Designing a minibinder against a DNA-binding protein from Actinomycetota

The target is a DNA-binding protein from Actinomycetota, or possibly one domain of it: MRNRLRTLRAERRWSQADLADRCQVSRQTINAIETERYDPGLPLAFTLAGIFELTIEEIFFPDRADRADHADRPDGPAASGTRR

The starting binder has this sequence: MSERERRLRSDLRWFLFMLRREARRDGNEEAEREAEELRERLGRGEDPEEIAEELKEVLRRYFDEEYEETLEAMLRRV

The predicted pose of the binder on its target:
């Protein structure tokens, strides 16, 4: 799941451990989410939104058409293949 | 449509998307089906406040109290 957690955390000068403490999860969990190796559970995702005082769509981006269990993909252009 | 309503619809879509995934992961077919029905109704343009109230009932029935608390916190921020 694509996200802006690293950027948002850095703007507040928080380490991964600092954010983890605020969310009551491990630093490894924060790192795994930031690197897209783990998708946060629902309470954690919305807790993050509350911590940064943003909507969920300002932090997480649903347009991974091939990987998402989205029932609805509201406005994604073909999100296939952002090439590196 | 008001900015608040737009944000509420977006947050509810995300909430229902994640909820449906967790229900599927947990093998809870009833919860998955009910979350999908709410998602479809929201996509058809039904009133998001009504969807949110019905979502509270789904959360009370199938999920820990933390999930309803999460929804309520989200609603206060919108």
């Amino acid at each position: 799941m694509r996200n802006r957690l690293r950027t948002l955390r850095a703007e507040r000068r928080w380490s991964q451990a600092d954010l983890a403490d605020r969310c009551q999860v491990s630093r490894q969990t924060i790192n795994a989410i930031e690197t897209e190796r783990y998708d946060p559970g629902l309470p954690l995702a919305f807790t993050l939104a509350g911590i940064f005082e943003l909507t969920i769509e300002e932090i997480f981006f649903p347009d991974r058409a091939d990987r998402a269990d989205h029932a609805d993909r509201p406005d994604g252009p073909a999100a296939s293949g952002t090439r590196r | 449509m008001s900015e608040r309503e737009r944000r509420l619809r977006s947050d509810l879509r995300w909430f229902l998307f994640m909820l449906r995934r967790e229900a599927r992961r947990d093998g809870n077919e009833e919860a998955e089906r009910e979350a999908e029905e709410l998602r479809e109704r929201l996509g058809r343009g039904e009133d998001p406040e009504e969807i949110a109230e019905e979502l509270k009932e789904v959360l009370r029935r199938y999920f820990d109290e933390e999930y309803e608390e999460t929804l309520e916190a989200m609603l206060r921020r919108v």

All structures and binding effects described here are computed predictions, and none has been measured.

What happens with glutamine in place of the binder's Arg21, a first-helix residue that forms a salt bridge with the target's Asp39? Predicted affinity is about the same, so the starting design remains the parent, the design from which candidates are made and against which they are judged. Gln21 finds no lasting partner, the binder shifts, and its Trp14 leaves the target's Phe60. The salt bridge appears dispensable.

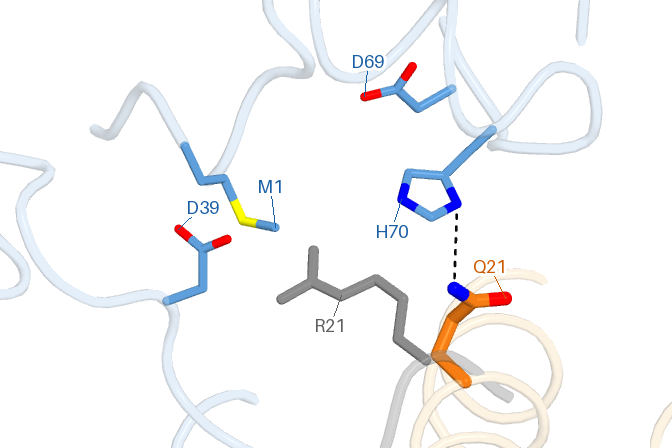
Glutamine (orange) in place of the binder's Arg21 (gray), with target residues Met1, Asp39, Asp69 and His70 in blue. Here and below, any dashes link polar atoms that lie close in one sampled model; only those that persist from model to model count as bonds in the text.

The binder's Trp14, also in the first helix, rests on the target's Ile56, Phe60, Phe61 and Pro62. How does methionine fare in its place? This candidate outperforms the parent in silico and becomes the new parent. Met14 touches the target's Ile56, Glu57 and Pro62. In the shifted pose, the binder's Arg13 forms a salt bridge with that glutamate and its Phe17 meets that proline. The flexible, nonpolar side chain may let its neighbors settle more favorably.

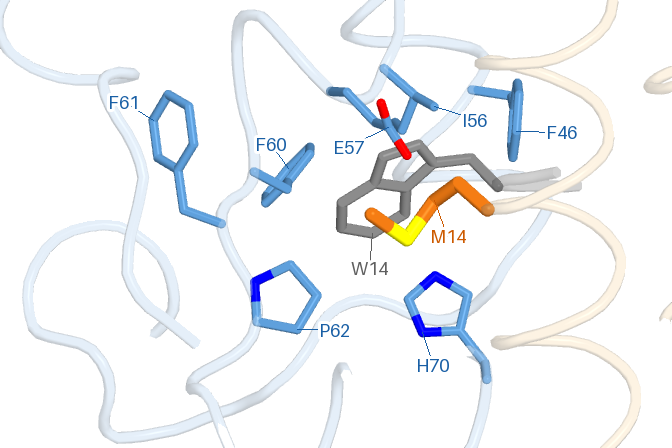
Methionine in place of the binder's Trp14, with target residues including Ile56, Glu57, Phe60, Phe61 and Pro62.

What follows from glutamine in place of the binder's Arg7, leucine in place of Phe17 and isoleucine in place of Thr70? Arg7 touches the target's Thr55, Phe17 its Pro62, and Thr70, from the fourth helix, its Leu42, Pro43 and Phe46. Predicted affinity is far lower. Gln7 only grazes Thr55, Leu17 moves to the target's Asp66, and Ile70 loses Leu42. The binder shifts, and its Asp11 gives up a hydrogen bond to the target's Ile56 backbone. No single replacement can be blamed.

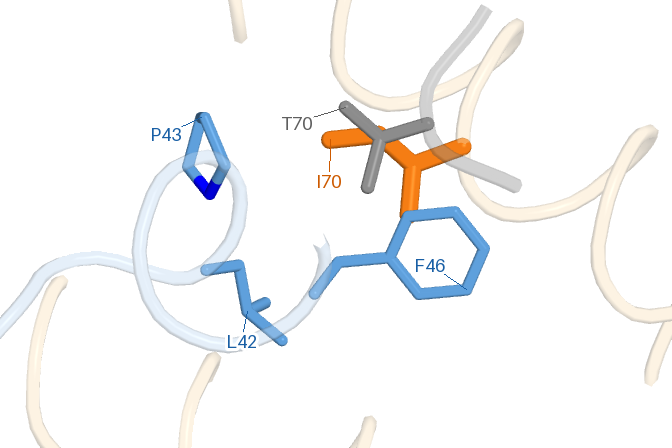
Isoleucine in place of the binder's Thr70, with the target's Leu42, Pro43 and Phe46.

The binder's Glu22, in the first helix, hydrogen-bonds to the backbone of the target's Leu42. What does aspartate do in its place? By the model, the candidate is less likely to bind. Asp22 keeps the bond, but the binder's Arg7, Asp11 and Arg13 lose their respective contacts with the target's Thr55, Ile56 and Glu57. Holding the same bond with a shorter side chain may strain the fit farther along the helix, at least in this parent.

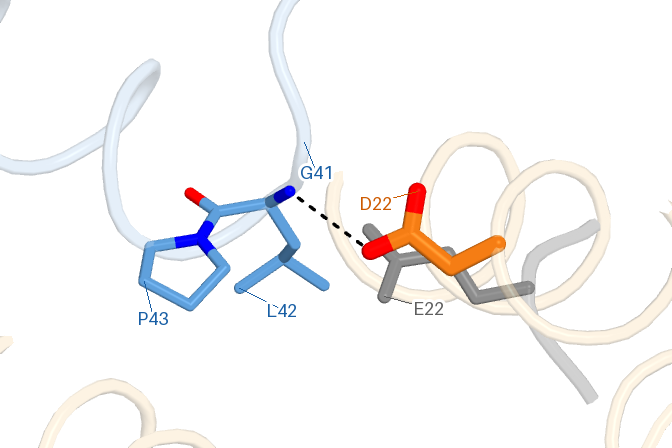
Aspartate in place of the binder's Glu22, with the target's Gly41, Leu42 and Pro43.

What if aspartate in place of the binder's Glu22 comes with phenylalanine in place of Met18 and leucine in place of Arg77? Glu22 bonds to the target's Leu42 backbone, Met18, a helical turn away, touches its Leu42 and Ala45, and Arg77, in the fourth helix, touches its Gly50. Predicted affinity is higher, and all three replacements pass into the new parent. The pose shifts, and Phe18 reaches the target's Met1 and Phe60 as well as Leu42 and Ala45, while the binder's Phe17 also meets Met1. Asp22 keeps the backbone bond and adds the target's Gly41, and Leu77 has no stable partner. Fuller coverage of a nonpolar patch by Phe18 is a plausible reason, although this candidate cannot separate the three effects.

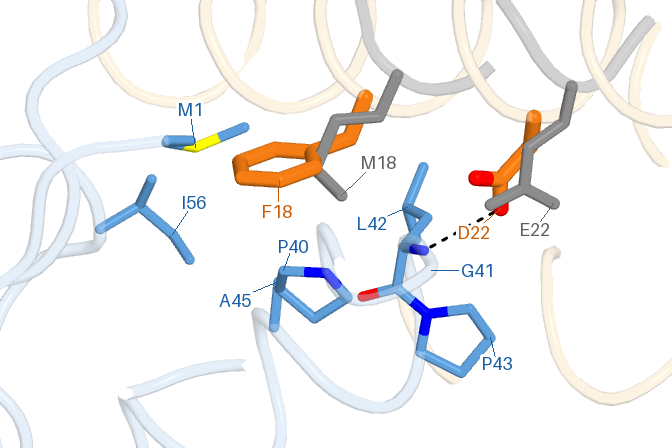
Phenylalanine and aspartate in place of the binder's Met18 and Glu22, with target residues including Met1, Gly41, Leu42 and Ala45.

How does the binder fare with valine in place of Phe18, which lies against the target's Met1, Leu42, Ala45 and Phe60? It underperforms the parent in silico by a wide margin. Val18 reaches only Leu42, the pose shifts, and the binder's Phe17 loses Met1. Valine is nonpolar but probably too short to span this patch.

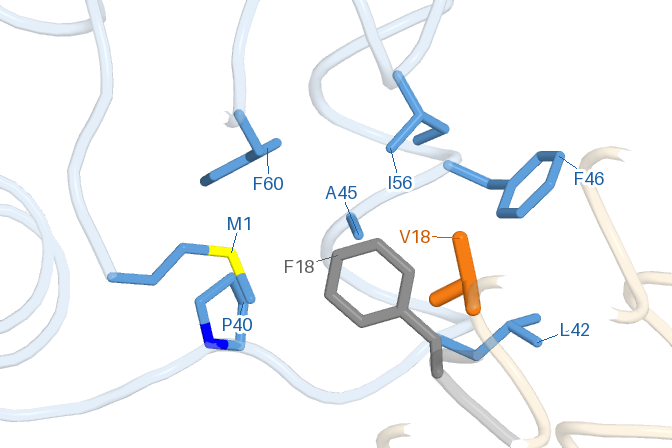
Valine in place of the binder's Phe18, with target residues including Met1, Leu42, Ala45 and Phe60.

The binder's Phe17 now touches the target's Met1, Pro62, Asp66 and Arg67. What comes of tryptophan in its place? Predicted affinity is much lower. Trp17 retains only Met1 and Pro62, and a new hydrogen bond from the binder's Arg25 to the target's Asp39 backbone does not compensate. The larger ring may fit this surface less well.

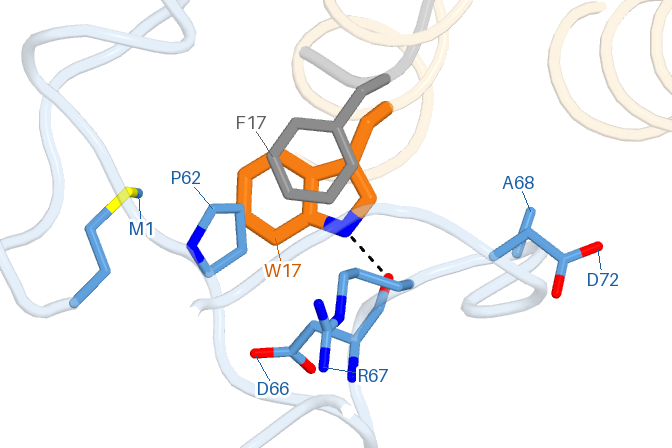
Tryptophan in place of the binder's Phe17, with target residues including Met1, Pro62, Asp66 and Arg67.

What is the effect of tryptophan in place of the binder's Leu19, with valines in place of Arg25 and Arg39? In the first helix, Leu19 rests on the target's Leu42 and Arg25 brushes its Tyr38 and Gly41, while Arg39, in the second, grazes its Ala71. The model finds this candidate far less likely to bind. The pose shifts, Trp19 hardly meets Leu42, neither valine holds a contact, and the binder's Phe17 loses the target's Asp66. Poorer packing at Leu42 may contribute, but the replacements are not tested separately.

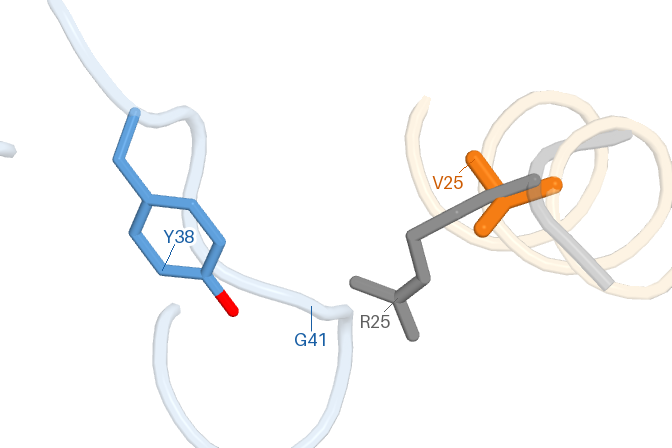
Valine in place of the binder's Arg25, with the target's Tyr38 and Gly41.

Tyrosine in place of the binder's Phe18 adds a hydroxyl to the ring that touches the target's Met1, Leu42, Ala45 and Phe60. What does that do? Predicted affinity is far lower. Tyr18 touches the target's Leu42 and Ile56 but lets go of the others, and the binder's Phe17 also loses Met1. The polar tip probably sits badly among these nonpolar side chains.

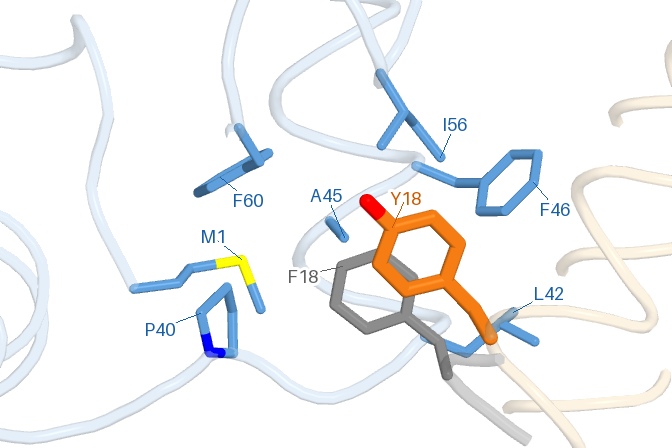
Tyrosine in place of the binder's Phe18, with target residues including Met1, Leu42, Ile56 and Phe60.

What about phenylalanine in place of the binder's Leu19, which leans on the target's Leu42? The candidate underperforms in silico. The binder shifts and Phe19 only skims Leu42, although the binder's Arg25 gains a hydrogen bond to the target's Asp39 backbone. As with tryptophan here, a rigid ring seems to fit less closely than leucine's branched chain.

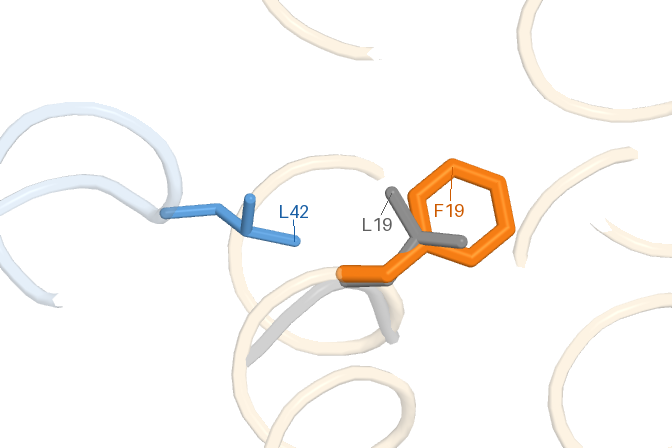
Phenylalanine in place of the binder's Leu19 beside the target's Leu42, with the parent laid onto the new pose.

How does the binder respond to glutamine in place of Arg13, isoleucine in place of Phe18 and histidine in place of Arg24? Along the first helix, Arg13 pairs with the target's Glu57, Phe18 covers the patch around its Leu42, and Arg24 has no regular partner. By the model, binding is much less likely. In a shifted pose, Gln13 and His24 hold no contacts, Ile18 touches only Leu42, and the binder's Phe17 leaves the target's Met1. The shrunken contact at position 18 recalls valine, though the lost salt bridge may matter too.

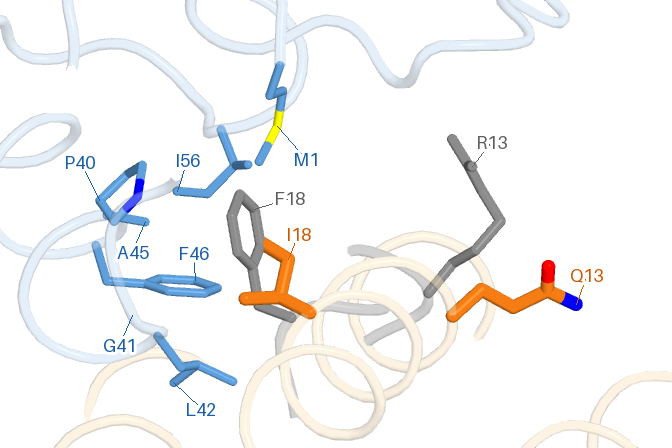
Isoleucine and glutamine in place of the binder's Phe18 and Arg13, with target residues including Met1, Leu42, Ala45 and Ile56.

In the fourth helix, the binder's Tyr67 lies against the target's Leu42 and Pro43. What happens with threonine in its place? Predicted affinity is much lower. Thr67 scarcely reaches Leu42 and loses Pro43, with no contact changes elsewhere. This suggests that a large side chain is needed to cover them from this helix.

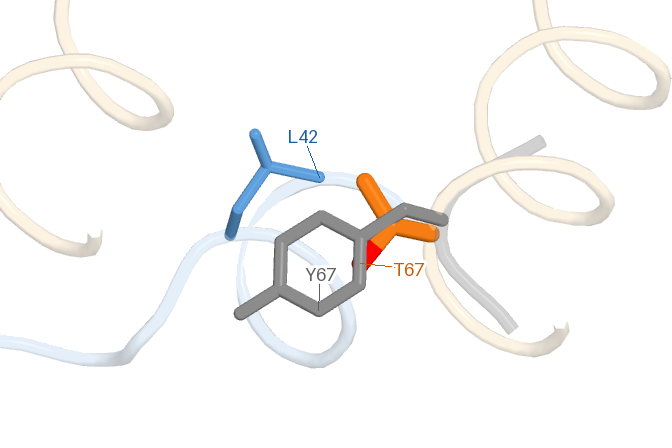
Threonine in place of the binder's Tyr67 beside the target's Leu42, with the parent laid onto the new pose.

What results from alanine in place of the binder's Ser10, leucine in place of Phe18 and lysine in place of Leu19? Ser10, in the first helix, hydrogen-bonds to the target's Glu57, Phe18 covers its nonpolar patch, and Leu19 touches its Leu42. The candidate greatly underperforms in silico. The model cannot place it reliably on the target, so there are no contacts to interpret. Removing a ring and putting a charge beside a nonpolar patch could both hurt, but neither is isolated.

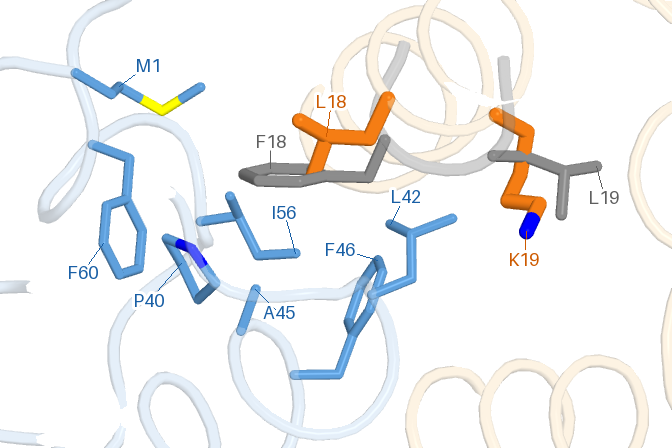
Leucine and lysine in place of the binder's Phe18 and Leu19, with target residues including Met1, Leu42, Ala45 and Phe60.

How does tryptophan fare in place of the binder's Phe15, a first-helix residue touching the target's Leu42 and Phe46? By the model, this candidate is far less likely to bind. Trp15 keeps both partners, and the binder's Arg20 gains a contact with the target's Asp69, so the contacts do not explain the drop.

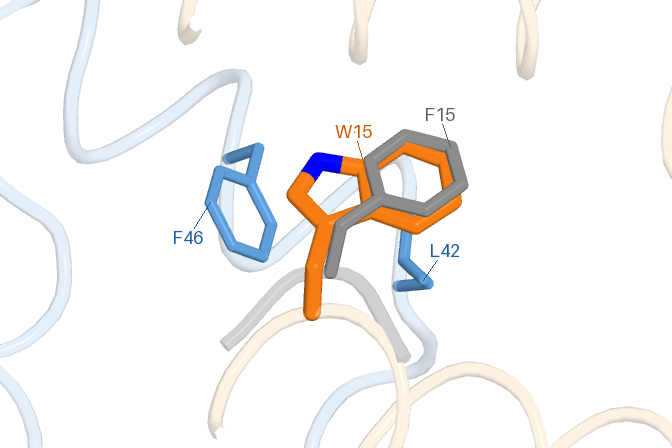
Tryptophan in place of the binder's Phe15, with the target's Leu42 and Phe46.

The binder's Met14 sits against the target's Ile56, Glu57 and Pro62. What does histidine do in its place? Predicted affinity is far lower. His14 keeps Ile56 and Glu57 but loses Pro62. The binder's Arg13 also loses its salt bridge, while its Arg21 picks up the target's Met1. A compact polar ring is probably a poor match for the isoleucine and proline.

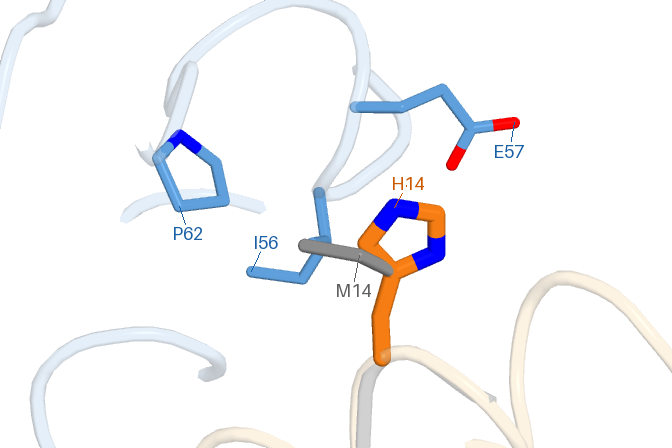
Histidine in place of the binder's Met14, with the target's Ile56, Glu57 and Pro62.

What follows from tyrosine in place of the binder's Arg13, which forms a salt bridge with the target's Glu57 but lies near the like charge of its Arg67? In silico, the candidate underperforms the parent. Tyr13 makes no lasting contact, though the binder's Arg20 gains the target's Asp69. Here the attraction lost seems to outweigh any repulsion relieved.

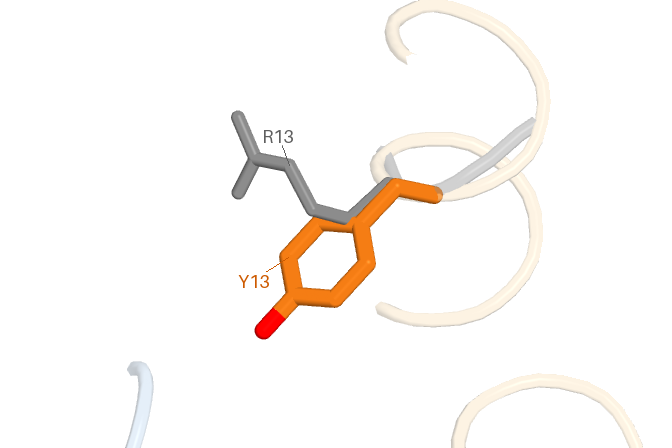
Tyrosine in place of the binder's Arg13, with the parent laid onto the new pose and no target residue near enough to draw.

In the present parent, the binder's Arg21 pairs with the target's Asp39 and hydrogen-bonds to its Asp66 backbone. What does glutamine in place of Arg21 do in this setting? Predicted affinity is higher, and the candidate becomes the parent. Gln21 only brushes the target's Met1 and Asp39, but the binder's Asp22 gains a salt bridge with the target's Arg83, and the binder's Arg25 bonds to the Asp39 backbone. The benefit may come through these neighbors. The same replacement is neutral in the starting design, so its value appears to depend on the surrounding sequence.

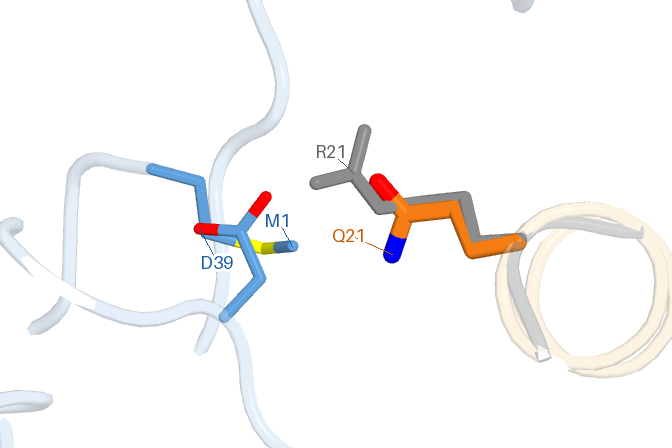
Glutamine in place of the binder's Arg21 near the target's Met1 and Asp39, with the parent laid onto the new pose.

What happens when tryptophan returns in place of the binder's Met14, which touches the target's Ile56, Glu57 and Pro62? The candidate roughly matches the parent in silico, and methionine stays. Trp14 keeps those partners and hydrogen-bonds to Glu57, and the binder's Arg25 engages the target's Tyr38, but the salt bridges of the binder's Arg13 and Asp22 disappear. Gains and losses may cancel, and methionine's earlier advantage does not carry over to this setting.

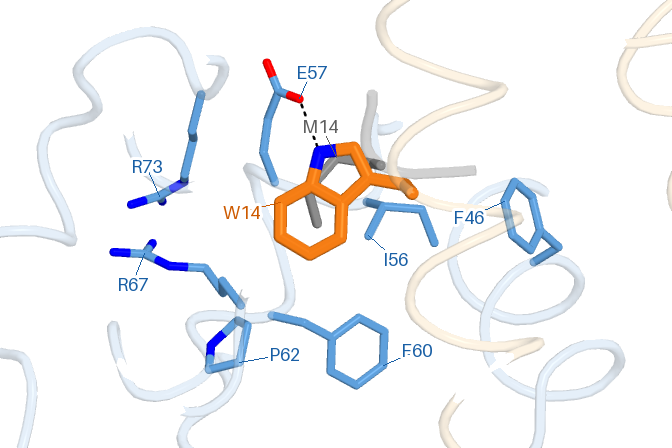
Tryptophan in place of the binder's Met14, with target residues including Ile56, Glu57 and Pro62.

The binder's Ser10 hydrogen-bonds to the target's Glu57. How does arginine fare in its place? Predicted affinity is essentially unchanged, and the parent is kept. Arg10 forms a salt bridge with Glu57, and the binder's Arg25 touches the target's Tyr38. Another positive charge may add little where the binder's Arg13 already pairs with that glutamate.

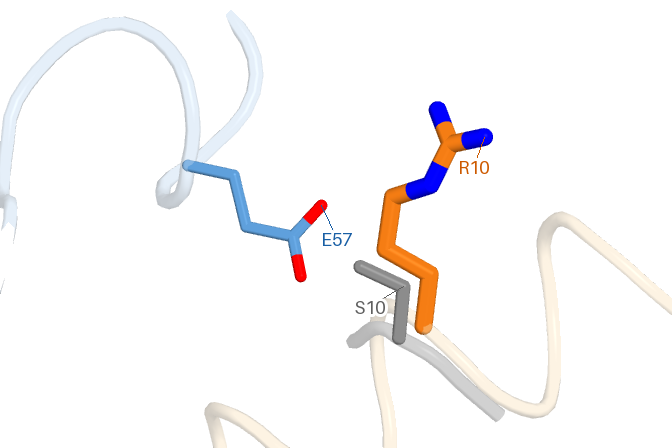
Arginine in place of the binder's Ser10, with the target's Glu57.

The best design overall is the last parent: MSERERRLRSDLRMFLFFLRQDARRDGNEEAEREAEELRERLGRGEDPEEIAEELKEVLRRYFDEEYEETLEAMLRLV

It has methionine in place of Trp14, phenylalanine in place of Met18, glutamine in place of Arg21, aspartate in place of Glu22 and leucine in place of Arg77. By the model it is far more likely to bind than the starting design, and its interface is predicted with confidence.

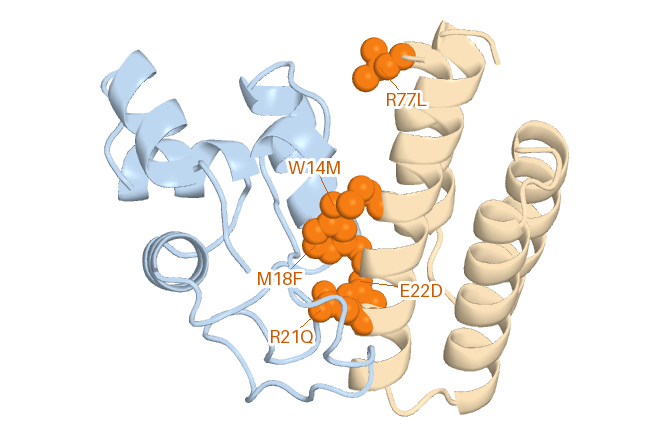
The whole final complex, with the target in pale blue, the binder in pale orange and the side chains that differ from the start as orange spheres.

The predictions favor a binder that covers the target's nonpolar surface around Leu42 with closely fitted side chains from the first and fourth helices. At binder position 18 they favor phenylalanine, which in the final complex spans the target's Met1, Leu42, Ala45, Ile56 and Phe60. Around it on the binder they favor phenylalanine at 15 and 17, leucine at 19, tyrosine at 67, and methionine at 14, where tryptophan does about as well in the final setting. The binder's Thr70 and Met74 add cover for the target's Phe46.

Among polar contacts, the predictions favor arginine at binder position 13 for the target's Glu57, with serine or arginine at 10. An acidic residue at binder position 22 holds the target's Leu42 backbone, although aspartate comes out ahead only alongside other replacements, as does glutamine at 21. The binder choices to avoid, by the model, are a short branched or hydroxyl-bearing side chain at 18, tryptophan at 15 or 17, aromatic rings at 19, histidine at 14, tyrosine at 13 and threonine at 67.